# Minibinder edits against a Novosphingobium VOC domain-containing protein

The target is a VOC domain-containing protein from Novosphingobium.

Target sequence: MDILSGIFHHGTIVDNLEDAMADITCATGVTWSPIRAFDPLRVWTPEGGRGEAWLRVAYSRPGPIRFELVETPKGTPYDVLRTGDNSHIGVWVDNVGDALDLLCAQGWQVLIAGASPRHRYGSMAYIRRENGPVIELVGKEIAPMLEEWWG

Starting binder: MELSEEQKKLNEKLEKQFSELLRKAFRTGFNSEEVRKELGKVIVKAIEESEDDDLIEKFSNAFQFVYGYDEDDEDDEIFKAFDEAYDKRRR

A model of the two together, with the target as the first chain:
Amino acid sequence: MDILSGIFHHGTIVDNLEDAMADITCATGVTWSPIRAFDPLRVWTPEGGRGEAWLRVAYSRPGPIRFELVETPKGTPYDVLRTGDNSHIGVWVDNVGDALDLLCAQGWQVLIAGASPRHRYGSMAYIRRENGPVIELVGKEIAPMLEEWWG
Amino acid sequence: MELSEEQKKLNEKLEKQFSELLRKAFRTGFNSEEVRKELGKVIVKAIEESEDDDLIEKFSNAFQFVYGYDEDDEDDEIFKAFDEAYDKRRR
């Protein structure tokens, strides 16, 4: 598996989505996708099982590598991602479950996934190894939806 | 294992149909039962006719991402249709 070839975003959890979008546009000149709400995004965690999160999200334009900004309230499973600088690297994979078979054997831990292990974690999983960065694996099967959104 | 040309053409058609419906699901805010049913039909056809197990898994994963899942919802017509399709596939 070649994680570097699949990198497509740097994600950050922010307190105010519109302010963060404006700040980054001011600094870099990027434009943004429409803001989309996931209300709710259904998730799974090792500690709590099935859960829900509420997100407002925007991706910068153009690609191929984009900023992702996530505004989400405290008190949801997404709190586990509020570590360090609240950031993660997003990576396309062909199959999340297959990727996790390999990465978990190497010591990576699942923080959040789209579904339970019985359902092969679904279409996304946030993972981390010990003192390493948070990586988000995203299944290519949802790329058509995301491509429609961010343009 | 190599897939036949007929299977490759089937899978390409299914992927195109599924991709178009995923885009539509996003445009309708993930709350259109009509789109949910249309996606379900493509998944049923994939289960019944496609030899590509990875494709079926990807479609199922995307469907669950958009609409969620409930393993214990015995009344869900779409999940019942998936179960029936898998039963036919095993035959």
């Amino acid at each position: 598996m070649d994680i570097l070839s699949g990198i497509f975003h740097h994600g950050t959890i922010v307190d105010n989505l519109e302010d963060a979008m404006a700040d980054i546009t001011c600094a870099t000149g990027v434009t943004w996708s429409p803001i989309r709400a996931f209300d709710p995004l259904r998730v799974w965690t090792p500690e709590g099982g099935r859960g829900e999160a509420w997100l407002r999200v925007a991706y910068s334009r153009p690609g191929p590598i984009r900023f992702e900004l996530v505004e989400t309230p405290k008190g949801t499973p997404y709190d586990v991602l509020r570590t360090g600088d609240n950031s993660h690297i997003g990576v396309w994979v062909d199959n999340v479950g297959d990727a996790l078979d390999l990465l978990c054997a190497q010591g990576w831990q699942v923080l959040i996934a789209g579904a339970s292990p019985r359902h092969r974690y679904g279409s996304m999983a946030y993972i981390r190894r010990e003192n390493g960065p948070v990586i988000e694996l995203v299944g290519k099967e949802i790329a058509p939806m995301l491509e429609e959104w961010w343009g | 294992m190599e897939l036949s040309e007929e299977q490759k053409k089937l899978n390409e058609k299914l992927e195109k149909q599924f991709s178009e419906l995923l885009r539509k699901a996003f445009r309708t805010g993930f709350n259109s039962e009509e789109v949910r049913k249309e996606l379900g039909k493509v998944i049923v056809k994939a289960i019944e006719e496609s030899e590509d197990d990875d494709l079926i898994e990807k479609f199922s994963n995307a469907f669950q991402f958009v609409y969620g899942y409930d393993e214990d919802d015995e009344d869900d017509e779409i999940f019942k249709a998936f179960d029936e399709a898998y039963d036919k596939r095993r035959r």

Every structure and every statement about binding here comes from computation, not from measurement.

## Helix 3 and the loop that follows it

The first mutant carries D70G, and it is expected to be a much stronger binder than the starting design. In the binder's loop, D70 forms a salt bridge with target R50, which glycine only brushes. Elsewhere the binder gains contacts: L22 meets target I142, F65 meets target M124, and Q64 hydrogen-bonds to target H119. Glycine's flexibility may let the binder settle in a way that outweighs the lost charge pair. This mutant becomes the current lead.

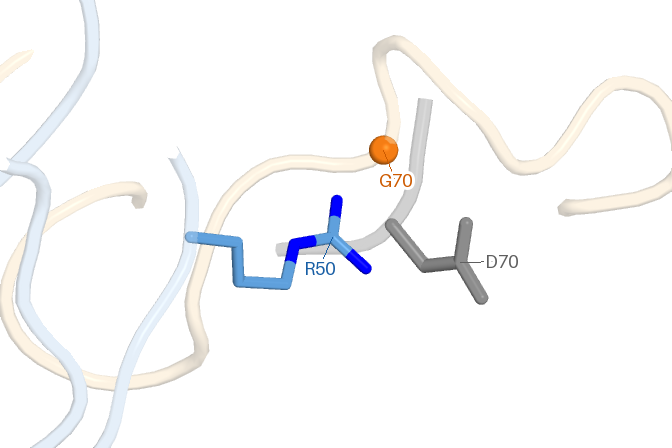
D70G near target R50, with the old side chain in gray, the new one in orange and target residues in blue. Each close-up shows one of several predicted models, with close polar atoms joined by dashes; the text counts only contacts that most of the models share.

With N61S in helix 3, the design is far less likely to bind, by the model. Binder N61 rests against target G122 and makes a backbone hydrogen bond with target S123. The serine mutant cannot be placed reliably, so there are no new contacts to compare. In this background, the shorter side chain may hold the target loop less well. The edit is set aside.

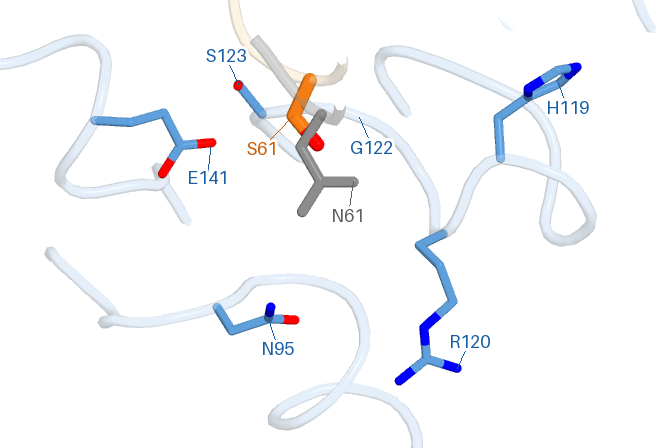
N61S with target N95, H119, R120, G122, S123 and E141.

K58H and Q64K, both in helix 3, together have a strongly negative predicted effect. In the current lead, K58 lies against target E141, and Q64 touches and hydrogen-bonds to target H119. Histidine is shorter than lysine and mostly uncharged, while lysine cannot accept a hydrogen bond as glutamine can. Either change could explain why no dependable complex emerges, and neither is kept.

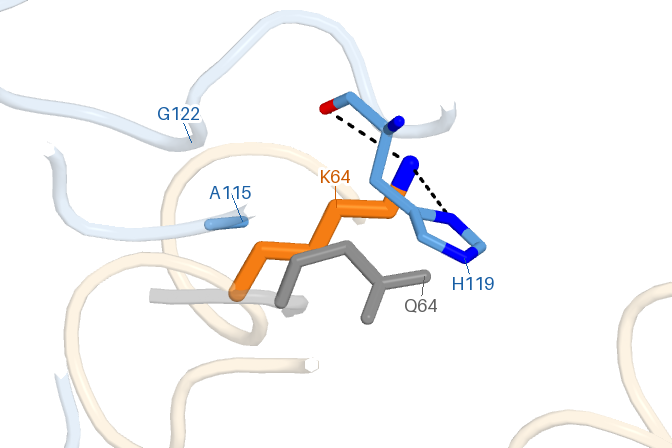
Q64K with target A115, H119 and G122.

## Helix 1 and its adjoining loop

The R23E mutant is expected to be a much weaker binder. R23, in binder helix 1, lies across P144 and E148 of a target helix. Glutamate would bring a negative charge up to that acidic E148, and repulsion plausibly explains why the model finds no convincing arrangement. Arginine stays.

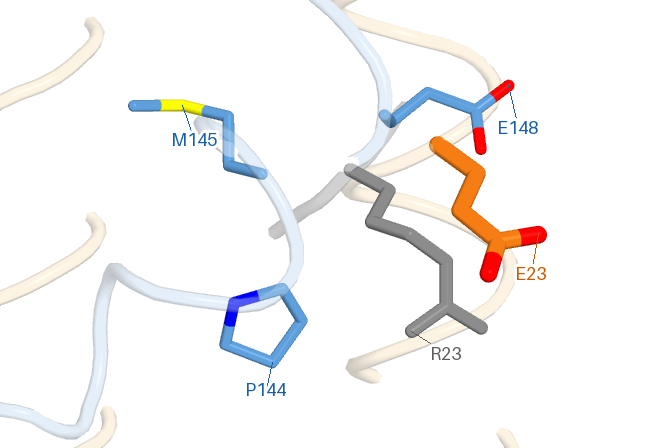
R23E with target P144, M145 and E148.

For S19A, one turn earlier in the helix, the predicted effect is positive. Serine only grazes target P144, whereas alanine sits against it. A methyl group probably suits the nonpolar proline ring better than a hydroxyl does, and alanine also favors helices. Binder V66 gains contact with target M145, although L22 leaves target I142 and the binder's Q64 and E71 lose hydrogen bonds to target H119 and S116. S19A joins D70G in the current lead.

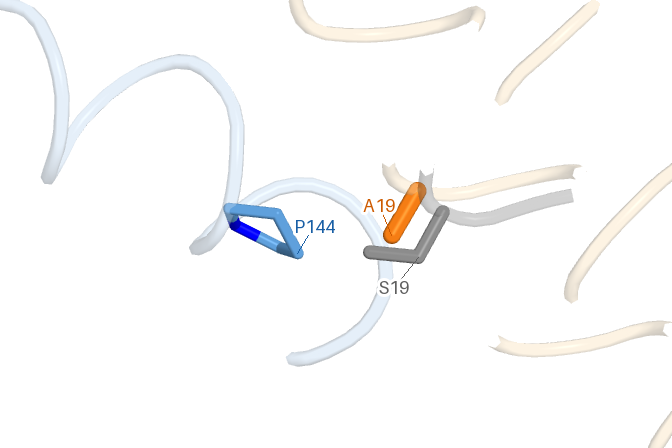
S19A beside target P144.

Combining F26V in helix 1 with K58R in helix 3 makes the design less likely to bind, by the model. The binder's F26 spans target R36, F38, M145 and W149, with a backbone hydrogen bond to R36. Valine keeps M145 and W149 and adds E148, but loses R36 and F38, and binder F30 also slips off F38. Arginine at binder position 58 meets target E141 just as lysine does. The contacts point toward the missing ring, but this pair cannot separate the two edits. The current lead is unchanged.

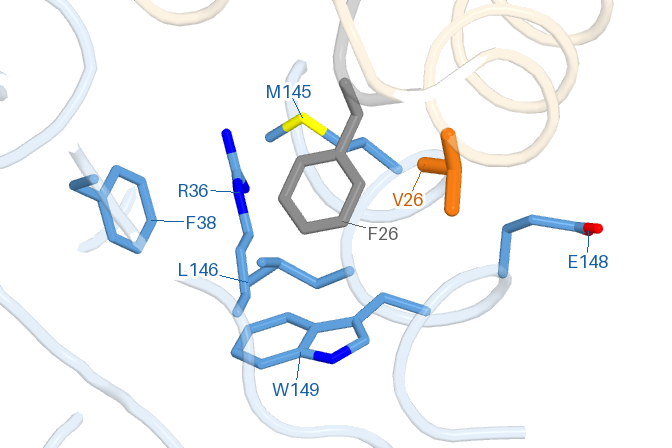
F26V with target R36, F38, M145, L146, E148 and W149.

F26L alone has a large negative predicted effect. Leucine preserves the backbone hydrogen bond to target R36, still touches R36, M145 and W149, and adds E148, but it misses target F38. Farther away, binder Q64 and F65 lose target H119 and M124, despite some gains along helix 3. Hydrophobicity alone seems insufficient here: a flat aromatic ring may be needed to bridge the target's strand and helix. F26 is retained.

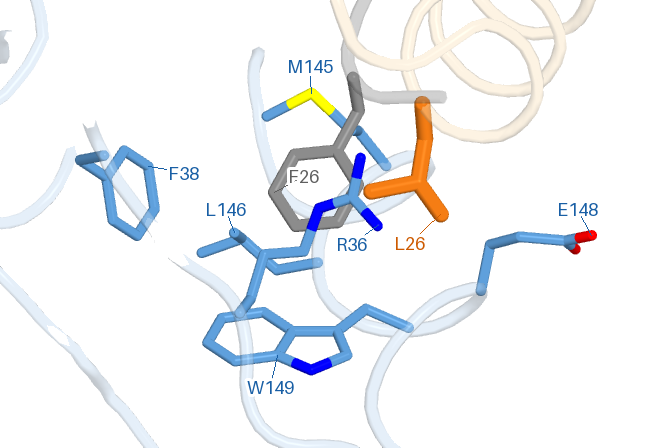
F26L with target R36, F38, M145, L146, E148 and W149.

L22Y, also in helix 1, is expected to give a far weaker binder. Leucine makes only light contact with target E141, I142 and M145, and the tyrosine mutant has no trustworthy placement. Light contact need not mean spare room, and a bulky ring with a hydroxyl may not fit between the helices. The edit is dropped.

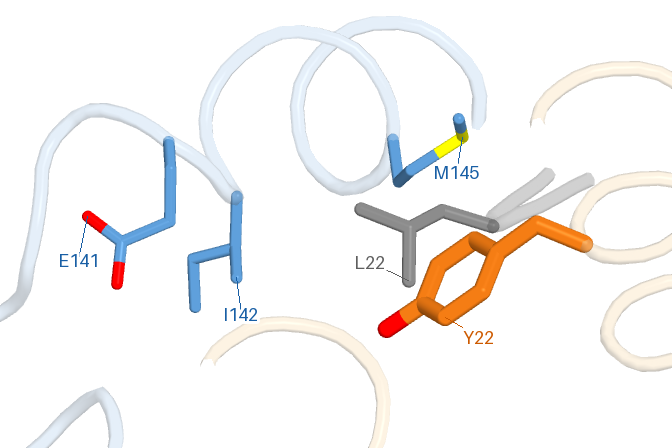
L22Y with target E141, I142 and M145.

By the model, F30Q leaves the design much less likely to bind. From the loop after helix 1, binder F30 nestles against target F38 and M145 and makes a backbone hydrogen bond with target R42. Glutamine gives these up and merely skims target D39 and P40. Binder F65 picks up target F38 but loses M124. A polar amide appears to be a poor cover for this hydrophobic patch, and the current lead keeps F30.

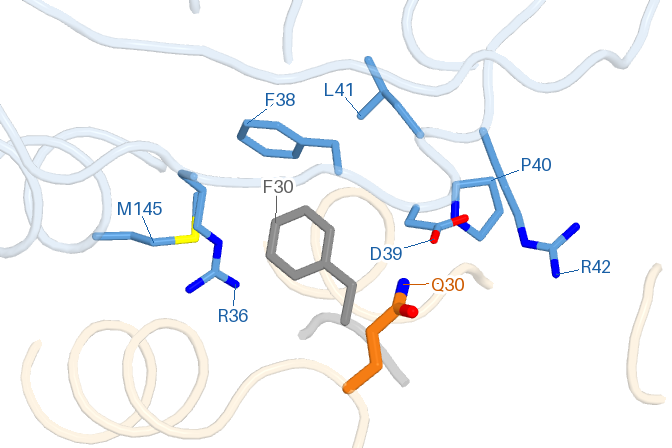
F30Q with target R36, F38, D39, P40, L41, R42 and M145.

## Helices 3 and 4

K58R paired with N61S is expected to give a stronger binder. R58 maintains the contact with target E141, while S61 hydrogen-bonds to the backbone of target H119, R120, G122 and S123. Binder D54 gains a hydrogen bond to target N95, E57 meets target R120, and L22 returns to target I142, though F65 and V66 lose target M145.

The small hydroxyl seems to fit closely into the target loop, but only in the right setting. N61S without K58R, and before S19A, is predicted to be very harmful, so neither edit can take the credit alone. Both enter the current lead.

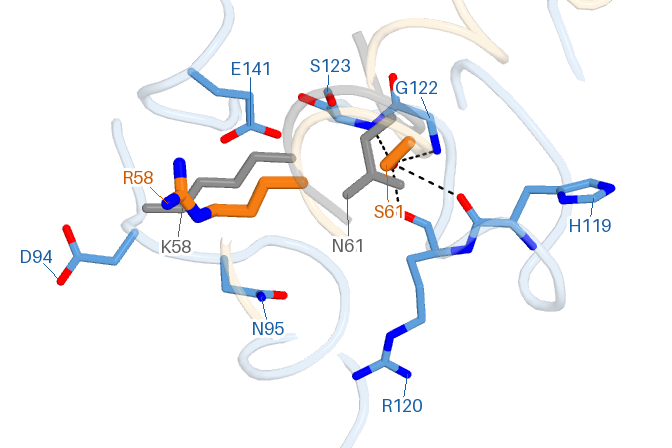
N61S and K58R with target D94, N95, H119, R120, G122, S123 and E141.

The predicted effect of V66L is strongly negative. V66, in binder helix 3, has only a glancing contact with target R42, and the leucine mutant yields no reliable complex. The larger side chain might crowd the interface or the binder's own core, but the contacts do not settle this. Valine remains.

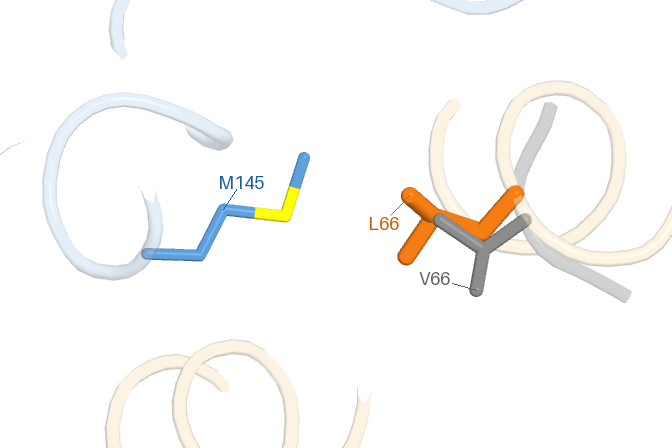
V66L near target M145, with the mutant laid onto the earlier design's pose.

D83M, in helix 4, makes the design far less likely to bind, by the model. Binder D83 has no consistent contact with the target, yet the methionine mutant cannot be positioned with confidence. The contacts offer no explanation, and the edit is not adopted.

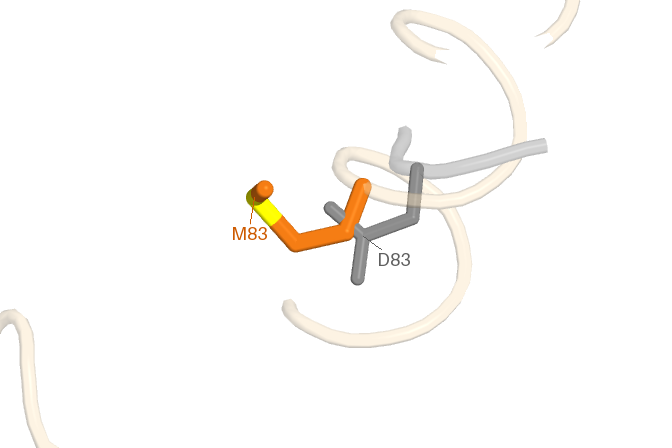
D83M, with no target residue close enough to be drawn.

## Around binder positions 26, 31 and 58

With N31G, the design is expected to be a much weaker binder. N31 sits in the binder loop beside F30 and just brushes target R42, which is little to lose. The mutant nevertheless has no well-defined placement, perhaps because glycine loosens the loop that presents F30. N31 is kept.

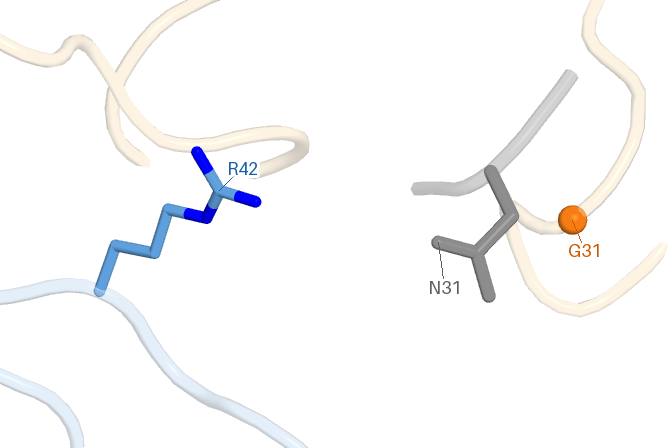
N31G near target R42.

F26V on its own has a large negative predicted effect. In the current lead, binder F26 touches target R36, F38, M145, L146 and W149. Valine reaches only M145, E148 and W149, and the backbone hydrogen bond to R36 disappears. Neighboring binder residues shift too, with F30 losing target F38 and L22 trading target I142 and M145 for P144. This isolates the cost of valine and suggests that the ring also helps seat its neighbors. The edit is discarded.

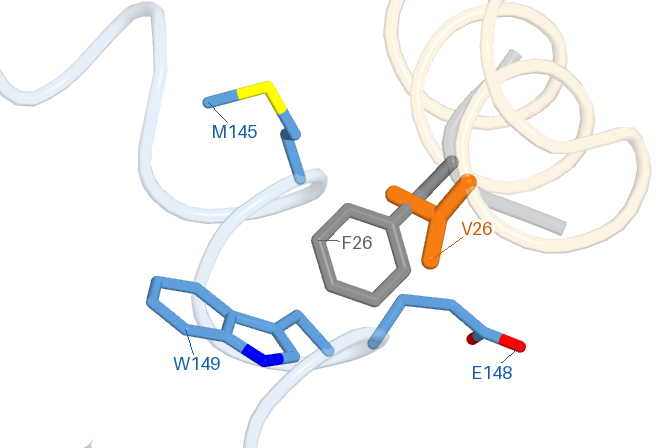
F26V with target M145, E148 and W149, with the old binder laid onto the new pose.

A mutant with both F26V and D72E is much less likely to bind, by the model. Valine again loses target R36, F38 and L146, and the binder shifts on the target, with F30 leaving target F38 and F65 reaching it. Neither acid at binder loop position 72 holds a lasting target contact. F26V could account for the result by itself, and neither edit goes forward.

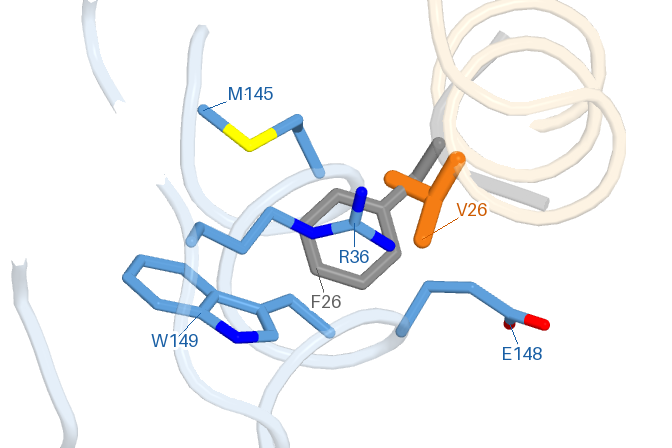
F26V with target R36, M145, E148 and W149, with the old binder laid onto the new pose.

For F26V together with N31G, the predicted effect is sharply negative. The binder gives up both the ring that spans target F38, M145 and W149 and the loop asparagine near target R42, and no credible complex forms. This agrees with the prediction for each edit alone. The current lead stands.

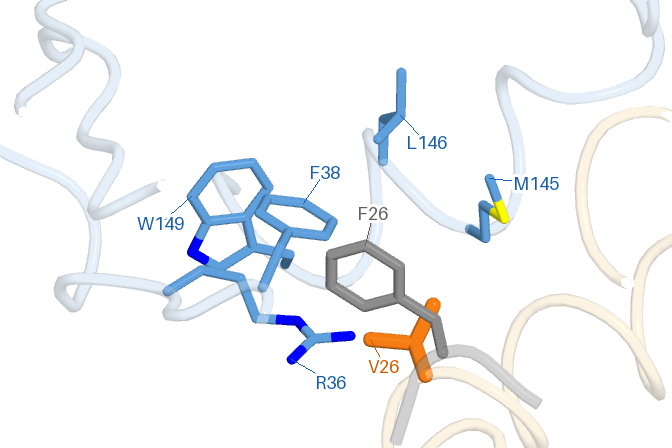
F26V with target R36, F38, M145, L146 and W149, with the mutant laid onto the earlier design's pose.

R58T is expected to produce a far weaker binder. R58 extends from binder helix 3 to target E141, and the threonine mutant has no dependable placement. Lysine and arginine both make this contact, so length and positive charge probably matter. Threonine has neither and is less suited to a helix. R58 stays.

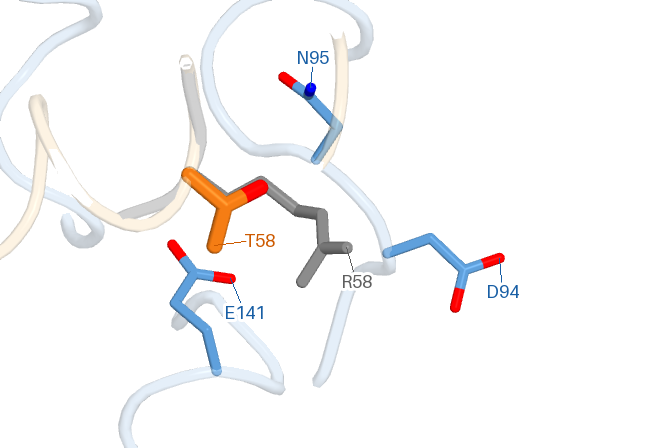
R58T with target D94, N95 and E141, with the mutant laid onto the earlier design's pose.

## The assembled interface

The best design overall carries S19A, K58R, N61S and D70G. It is expected to be a much stronger binder than the starting design, and its interface is predicted with confidence.

Final binder: MELSEEQKKLNEKLEKQFAELLRKAFRTGFNSEEVRKELGKVIVKAIEESEDDDLIERFSSAFQFVYGYGEDDEDDEIFKAFDEAYDKRRR

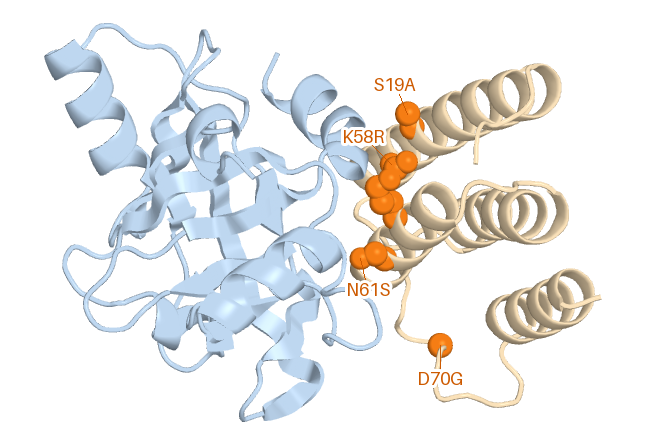
The whole final complex, with the target in pale blue, the binder in pale orange and side chains that differ from the start as orange spheres.

## What this target wants

The predictions favor aromatic side chains at binder positions 26 and 30, covering target F38 and M145, with F26 also reaching W149. Binder F65 adds nonpolar contact with target L41, M124 and I142, although no mutant tests it. Along the target helix, they favor a small nonpolar residue at binder position 19 against P144, and leucine at 22 against I142 and M145.

Around this patch, the model prefers long, positive side chains at binder positions 23 and 58, facing target E148 and E141. Binder R27, also untested, pairs with E148. Serine at binder position 61 suits the backbone of the target's H119 to S123 loop, but is favored only alongside R58 and A19. Glycine is preferred at binder position 70, and in the final design binder E71 supplies a salt bridge to target R50.

The predictions argue against aliphatic replacements for the binder's F26, a polar replacement for F30, an acid at 23, a short residue at 58, and extra bulk at 22 or 66. They also disfavor N31G and D83M, so a binder position with little or no target contact is not necessarily free to change.